Reading an antibody interface, one mutant at a time

The target is an Asp23/Gls24 family envelope stress response protein from Thermosipho, or possibly one domain of it: MEFEQGSINISDEVLKEIAFRSFIEILNPEEKDVKKLKKNIEIERTPDDNVIVYVKTVAPYGQSLVEFGKKIMKNISENIQRMTELQVTAVNVSITDVVEKIETAQKEEEE

The starting binder is an antibody Fv with a heavy chain (HC) and a light chain (LC): VH: QVQLKQSGAELVRPGASVKLSCKASGYDLTKGYINWLKKRPGQGLEWIARILPSFDSVYYNENFKDKATLTAEKSSSNVYMQLSSLTSEDSAVYFCARLIRVGPGSSIYLLDVWGTGTTVTVSS VL: DIVMTQSQKFMSTSGGDRVSITCKTSQNVKKYVAWFQQKPGQSPKLLIYSASNRHTGVSDRFTGSGSGTEFIFTISYAQSEDLADYFCHQLYNLPYTFGAGTKLELK

Here is the predicted structure of the unmutated complex.
């Protein structure tokens, strides 16, 4: 981002951190160690310096998967735009499984 | 050395489906995108779709959304494109190509590595 | 969709001469244009990206210039191994689009 006094550059790592924390707020996992879930976030930059976010997640059983995904999309988009003033073109959410309880260790067992 | 190896030529009947494969080697398939493109004689390349395999995230050209389906098998480093309801208009050479970013934070992307191409012939 | 127009379908060379190919875009794509070479029976090879940057391992005989809506690809000393089809390509917006190509032939 360019200004009369100089420039501000917001790294992909910062965008990933904002997206990750925004995602965790919605996912609300029971386990405390959530940092391994950050690999489920990916950032793309467009030519107009807009942001696309990719999220891979499990969803809780018994509720609308579409509404769960929309909550993630909204929270990530709003927080990135509010904190960075960069526009978010899309938040692409991939729901890979439906589970009774949200636990951070589920992806570790598959490896 | 990064390589994309594509499956062999296909001769198919109108109305059938075909599944083309693209096998990546020399890099981690979960890093970056695989794109599919169509080439017919006398015409420019047409971009069909791309997949981000880590996220099973696919973006389709509107003109191909009812024709092509992309999937990935990460364990074998394969990406697949299924073409359905084939017609003579689908006879072409189909390429897969890797899309990567020039560097961290860049909005500049490259189609830097291309597969060998798969010729599909729809006989009628 | 962004239309990529290469008005020259064919160009001839006697060898050793300078060849320039023009690509025009239907809208402003800033610098997000690449150039490819394709020989018969082969896959495309990336030569130039971001309008003017040579891809790794590409001869300095190949150069690119332009921005916005007009781009030029130049071969400074055309050689027999340069006989091929050359395409422009935009990476500004999806769907990605390509020029129809210019075939460089021996005179």

Numbering runs sequentially along each chain, without an antibody scheme. Binder residues carry the prefix HC or LC, and residues without one belong to the target. All structures and outcomes here are model predictions, and none comes from an experiment.

The site centres on a sheet, with E42, E44, Y54 and K56 on its strands, flanked by helical D12 and a loop bearing P47 and D48. In the starting model, HC Y33, HC R50 and CDR-H2 meet the sheet. CDR-H3 reaches D12, R45 and T46, while the light chain covers the loop. Each mutant is built from and compared with the reference, the best design so far, which at first is the starting Fv.

What happens when HC S57G removes a small side chain from CDR-H2? Result: predicted affinity decreases. The serine rests against the ring of Y54, which glycine only grazes. The hydrogen bonds from HC Y33 to Y54 and from LC Y32 to the P47 backbone also disappear. Less packing and a more flexible loop may both contribute. The reference stays.

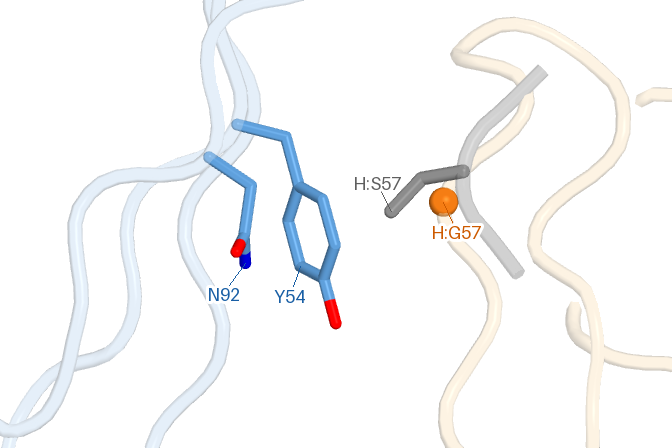
HC S57G is shown near Y54 and N92, with the old side chain in gray, the new one in orange and target residues in blue. Each close-up shows one of several predicted models, with close polar atoms joined by dashes; the discussion ignores those that don't recur across predictions.

How does the Fv respond to HC R50K in CDR-H2 together with LC Y32L in CDR-L1? Result: it ranks far worse, and neither mutation is kept. In the reference, HC R50 forms a salt bridge with E44, while LC Y32 lies against P47 and hydrogen bonds to its backbone. The mutant cannot be placed reliably on the target, so we have no new contacts to read. Lysine keeps the charge but lacks arginine's reach and broad bonding tip. That could matter, although this pair cannot tell us which mutation is responsible.

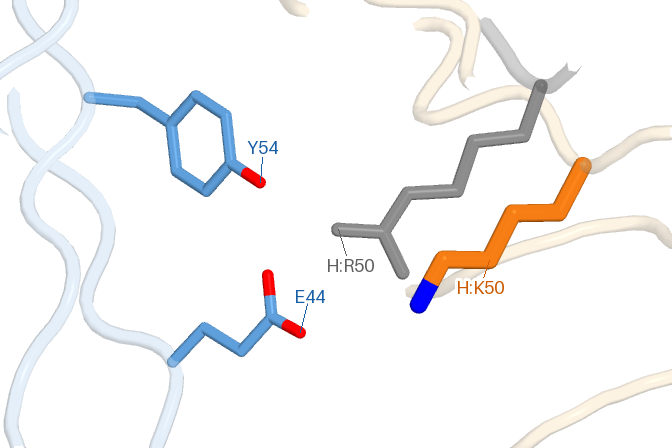
HC R50K is shown with target residues E44 and Y54.

What about a larger, hydrophobic side chain in CDR-H2, through HC S57L? Result: the modelled interface deteriorates. Leucine touches Y54 as serine does, but HC Y33 loses its hydrogen bond to Y54 and HC S107 loses contact with T46. The extra bulk finds no new partner and may nudge the Fv out of position. Serine remains.

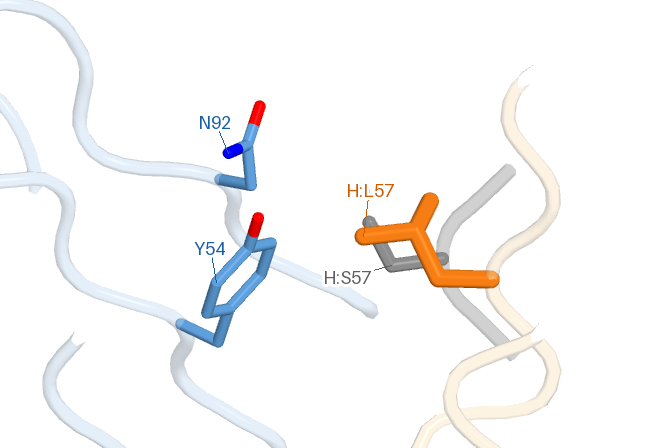
HC S57L is shown with target residues Y54 and N92.

Suppose we combine HC S107A in CDR-H3 with LC L91Q in CDR-L3: what follows? Result: predicted binding is essentially unchanged. Alanine sits against R45 and T46 just as serine does, suggesting that the hydroxyl adds little. Glutamine, like the leucine it replaces, only skims P47. The hydrogen bond from LC Y32 to the P47 backbone goes without evident cost. Neither mutation is carried forward.

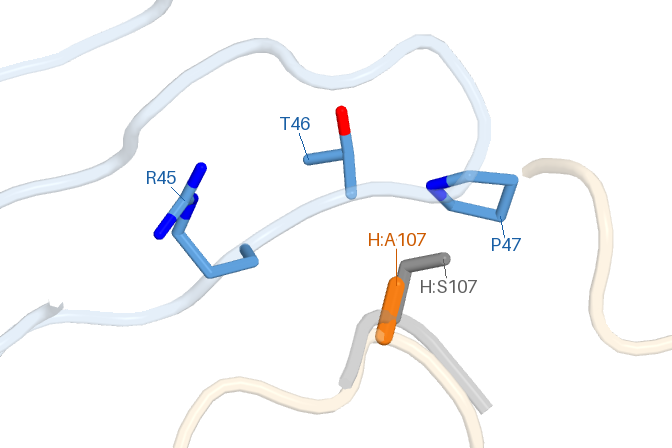
HC S107A is shown with target residues R45, T46 and P47.

How does LC Y32V, an aromatic ring exchanged for a short branched side chain, compare? Result: it ranks about level with the reference, which stays. Valine still leans on P47, though it cannot make tyrosine's hydrogen bond. Elsewhere, HC G105 loses its backbone bond to D12 and HC S107 leaves T46. Simple nonpolar contact with the proline appears sufficient here. This also casts suspicion on HC R50K in the earlier pair, though valine is not leucine.

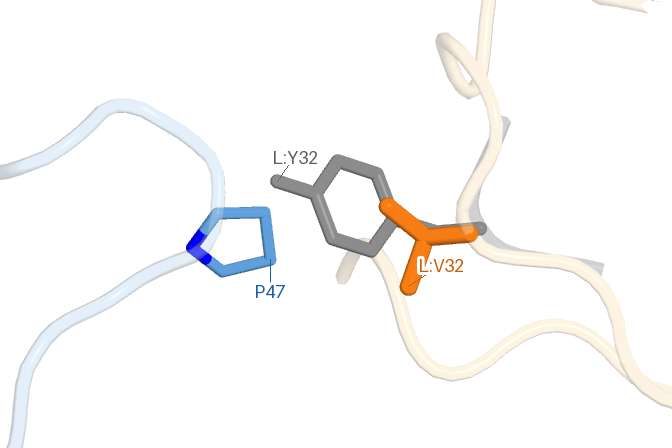
LC Y32V is shown with target residue P47.

What does adding a side chain to CDR-H3 with HC G105L do? Result: predicted binding is reduced, and glycine is retained. The glycine backbone hydrogen bonds to D12, whereas leucine settles against S11. The HC Y33 bond to Y54 and the HC S107 contact with T46 are lost too. The loop may sit less comfortably, but the missing D12 bond is an incomplete explanation, since LC Y32V loses it with no clear penalty.

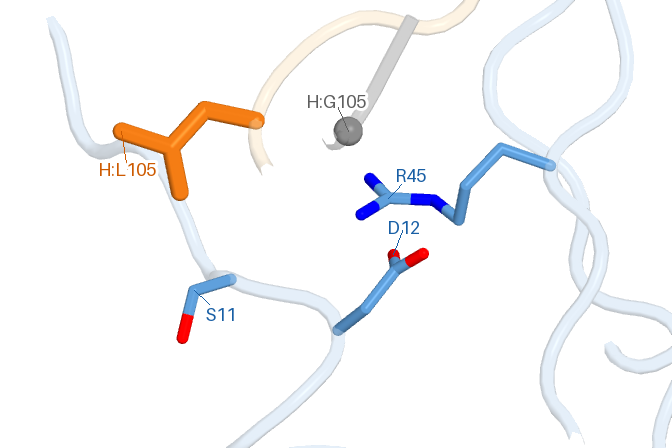
HC G105L is shown with target residues S11, D12 and R45.

Where does HC S54W, a much larger residue in CDR-H2, leave us? Result: predicted affinity increases, and this mutant becomes the reference. Serine offers just a backbone hydrogen bond to K56. Tryptophan preserves it, lies against K39 and K56, and hydrogen bonds to N40 and the K39 backbone. Lysine has a long hydrocarbon stem that suits an aromatic face, and the indole also carries a hydrogen bond donor. The gain probably comes from covering this additional surface, even though LC Y32 loses its bond to the P47 backbone.

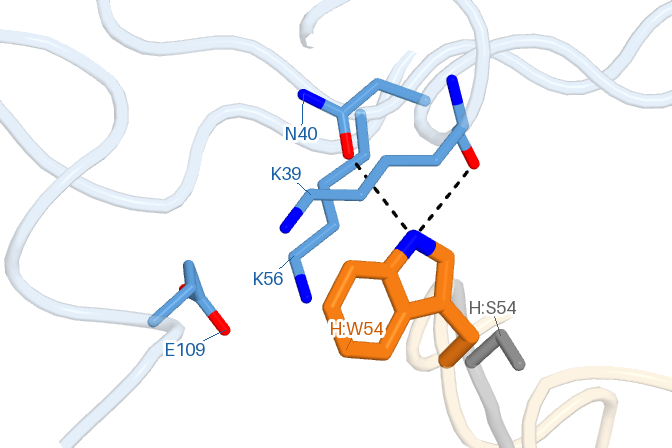
HC S54W is shown with target residues K39, N40, K56 and E109.

With that tryptophan in place, how does HC S57P fare? Result: it is inferior by the score and is set aside. Proline touches N92 as well as Y54. HC Y33 gains packing against Y54, HC Y59 hydrogen bonds to N92, and HC R101 forms a salt bridge with E42. However, HC W54 loses its bond to the K39 backbone. More contacts need not mean a better design. Since glycine, leucine and proline all fall short, serine may best combine small size with the backbone shape this loop needs.

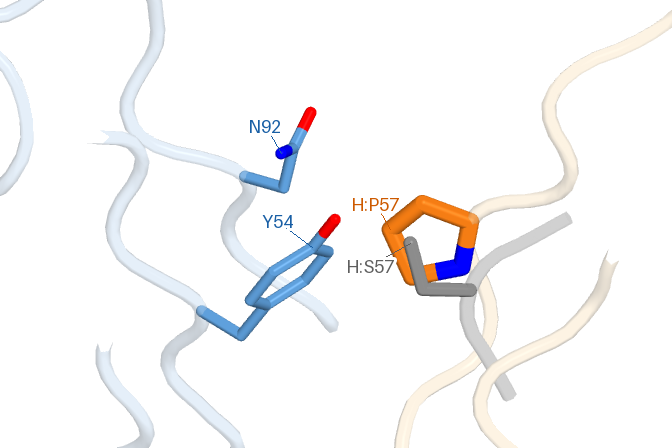
HC S57P is shown with target residues Y54 and N92.

What is the effect of placing a histidine in CDR-H2 with HC R50H? Result: the mutant ranks worse, so arginine stays. In the current reference, HC R50 both pairs with E44 and hydrogen bonds to Y54. Histidine holds no consistent contact with the target. Being shorter and mostly uncharged at neutral pH, it probably cannot span the gap or balance the glutamate.

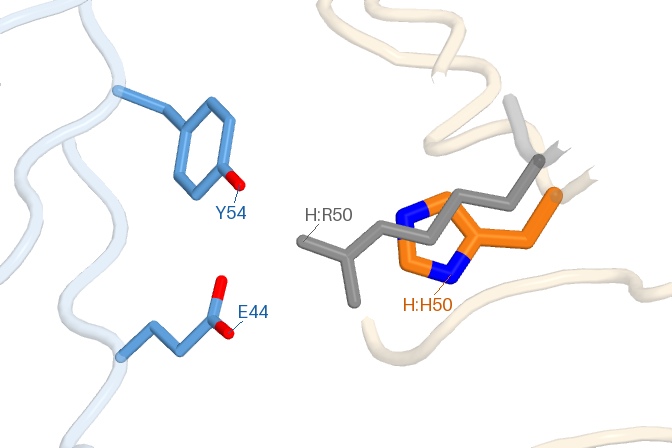
HC R50H is shown with target residues E44 and Y54.

How does a new positive charge in CDR-H3, from HC S107K, play out? Result: predicted affinity holds roughly steady. Lysine keeps serine's contact with R45 and reaches D49 to form a salt bridge, but it also brings its charge near that of R45. Attraction and repulsion may offset each other. The reference is unchanged.

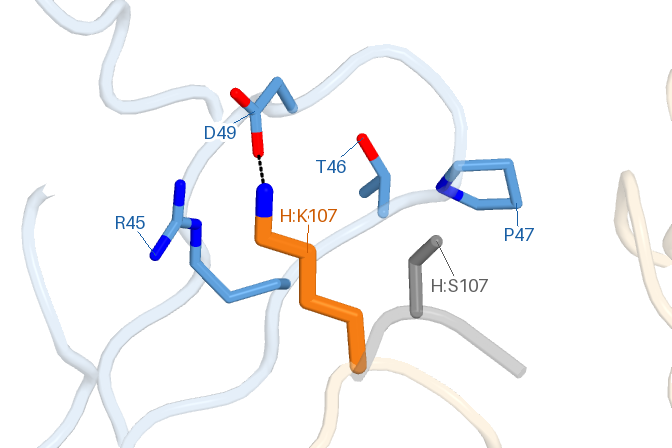
HC S107K is shown with target residues R45, T46, P47 and D49.

And what of HC G105W, which puts an aromatic ring in CDR-H3? Result: the mutant is comparable by the score and is not adopted. Glycine's backbone bond to D12 gives way to tryptophan lying along N9, I10 and S11. Meanwhile, HC R101 presses against D12 and HC P104 bonds to it backbone to backbone. These gains may compensate in a way that leucine's contact with S11 does not, although leucine was tried on an earlier reference. Size alone does not explain this position.

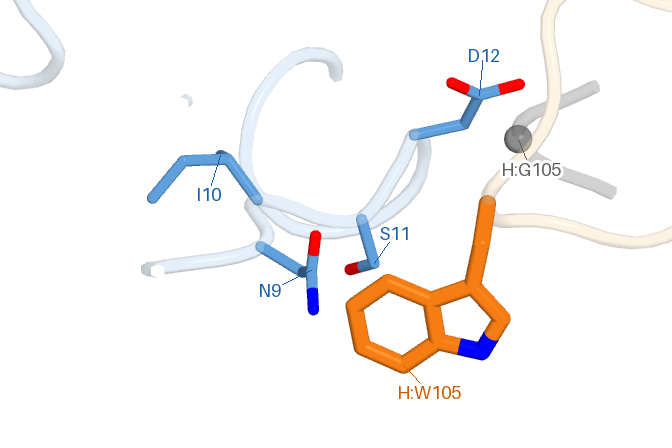
HC G105W is shown with target residues N9, I10, S11 and D12.

What do we expect from the nonpolar substitution HC R50L? Result: predicted binding is sharply reduced, and the mutation is dropped. The model finds no dependable placement for the Fv. Leucine can supply neither the salt bridge to E44 nor the hydrogen bond to Y54. Every mutant lacking this arginine ranks lower, which suggests that its length, charge and bonding geometry together anchor the binder.

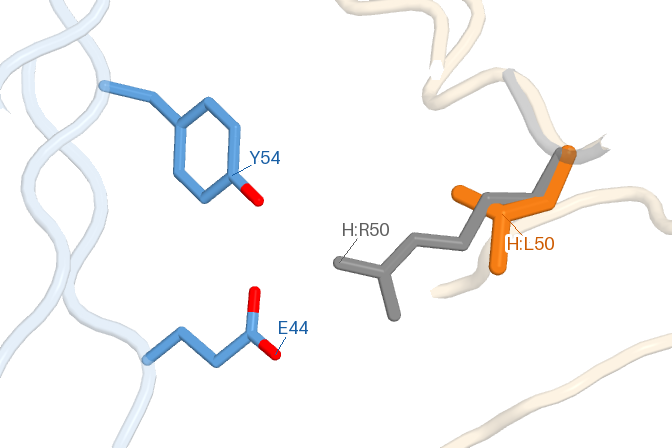
HC R50L is shown overlaid on the reference pose, with target residues E44 and Y54.

What comes of removing a hydroxyl from CDR-H1 with HC Y33F? Result: the modelled interface improves, giving us a new reference. Tyrosine hydrogen bonds to E44 and Y54, while phenylalanine packs against those same residues. A buried hydroxyl must repay the cost of leaving water, and this one may add little when HC R50 already serves both partners. We should therefore doubt that the lost HC Y33 bond alone explains any earlier setback.

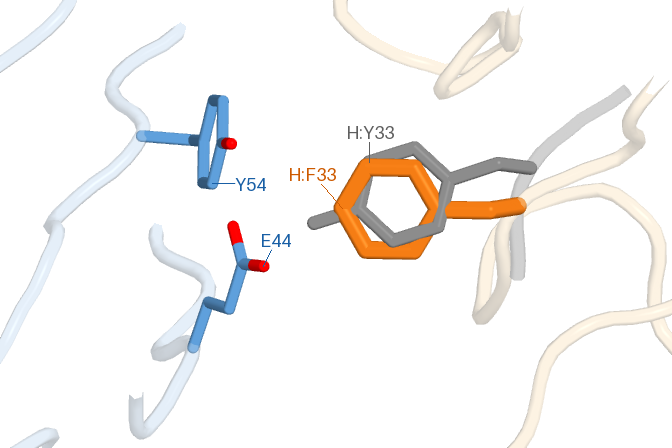
HC Y33F is shown with target residues E44 and Y54.

How do HC R101K and HC P104D behave together in CDR-H3? Result: the pair is superior by the score, and both mutations enter the reference. Lysine keeps arginine's salt bridge with D12, gives up a hydrogen bond to the I43 backbone and lies near the positive R45. Where proline hardly reaches D12, aspartate nestles against S11 and D12 and hydrogen bonds to the D12 backbone, despite the neighbouring negative charges. HC S107 also regains contact with T46. A closer fit of the loop may outweigh the repulsions, but neither mutation can be credited alone.

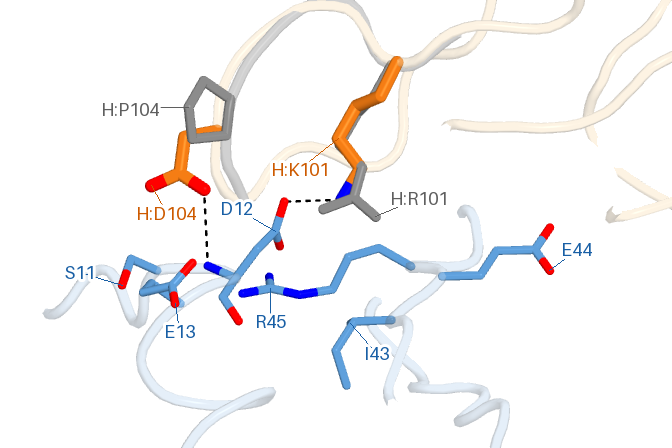
HC R101K and HC P104D are shown with target residues S11, D12, E13, I43, E44 and R45.

This mutant is the best design overall. It carries HC Y33F, S54W, R101K and P104D with the original light chain, has a confidently predicted interface and ranks far better than the start.

Its sequence is: VH: QVQLKQSGAELVRPGASVKLSCKASGYDLTKGFINWLKKRPGQGLEWIARILPWFDSVYYNENFKDKATLTAEKSSSNVYMQLSSLTSEDSAVYFCARLIKVGDGSSIYLLDVWGTGTTVTVSS VL: DIVMTQSQKFMSTSGGDRVSITCKTSQNVKKYVAWFQQKPGQSPKLLIYSASNRHTGVSDRFTGSGSGTEFIFTISYAQSEDLADYFCHQLYNLPYTFGAGTKLELK

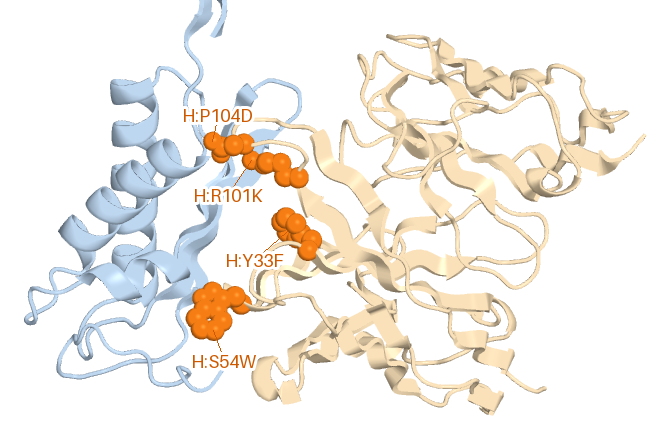
The whole final complex is shown with the target in pale blue, the binder in pale orange and the side chains that differ from the start as orange spheres.

What, then, does this target want from a binder? At E44 and Y54, the predictions favor arginine at HC 50, supported by phenylalanine at HC 33 and a small serine at HC 57. They favor tryptophan at HC 54 to cover K39, N40 and K56. HC L52 and HC F55 provide hydrophobic contact across the sheet, though neither was varied.

Near D12, the favored combination is lysine at HC 101 with aspartate at HC 104, and neither replacement tried improves on HC G105. At the P47 loop, LC 32 accepts tyrosine or valine, while the untested LC K30 and LC Y92 supply a salt bridge and a hydrogen bond to D48. HC 107 appears tolerant. The predictions argue against replacing HC R50, against glycine, leucine or proline at HC 57, and against leucine at HC 105.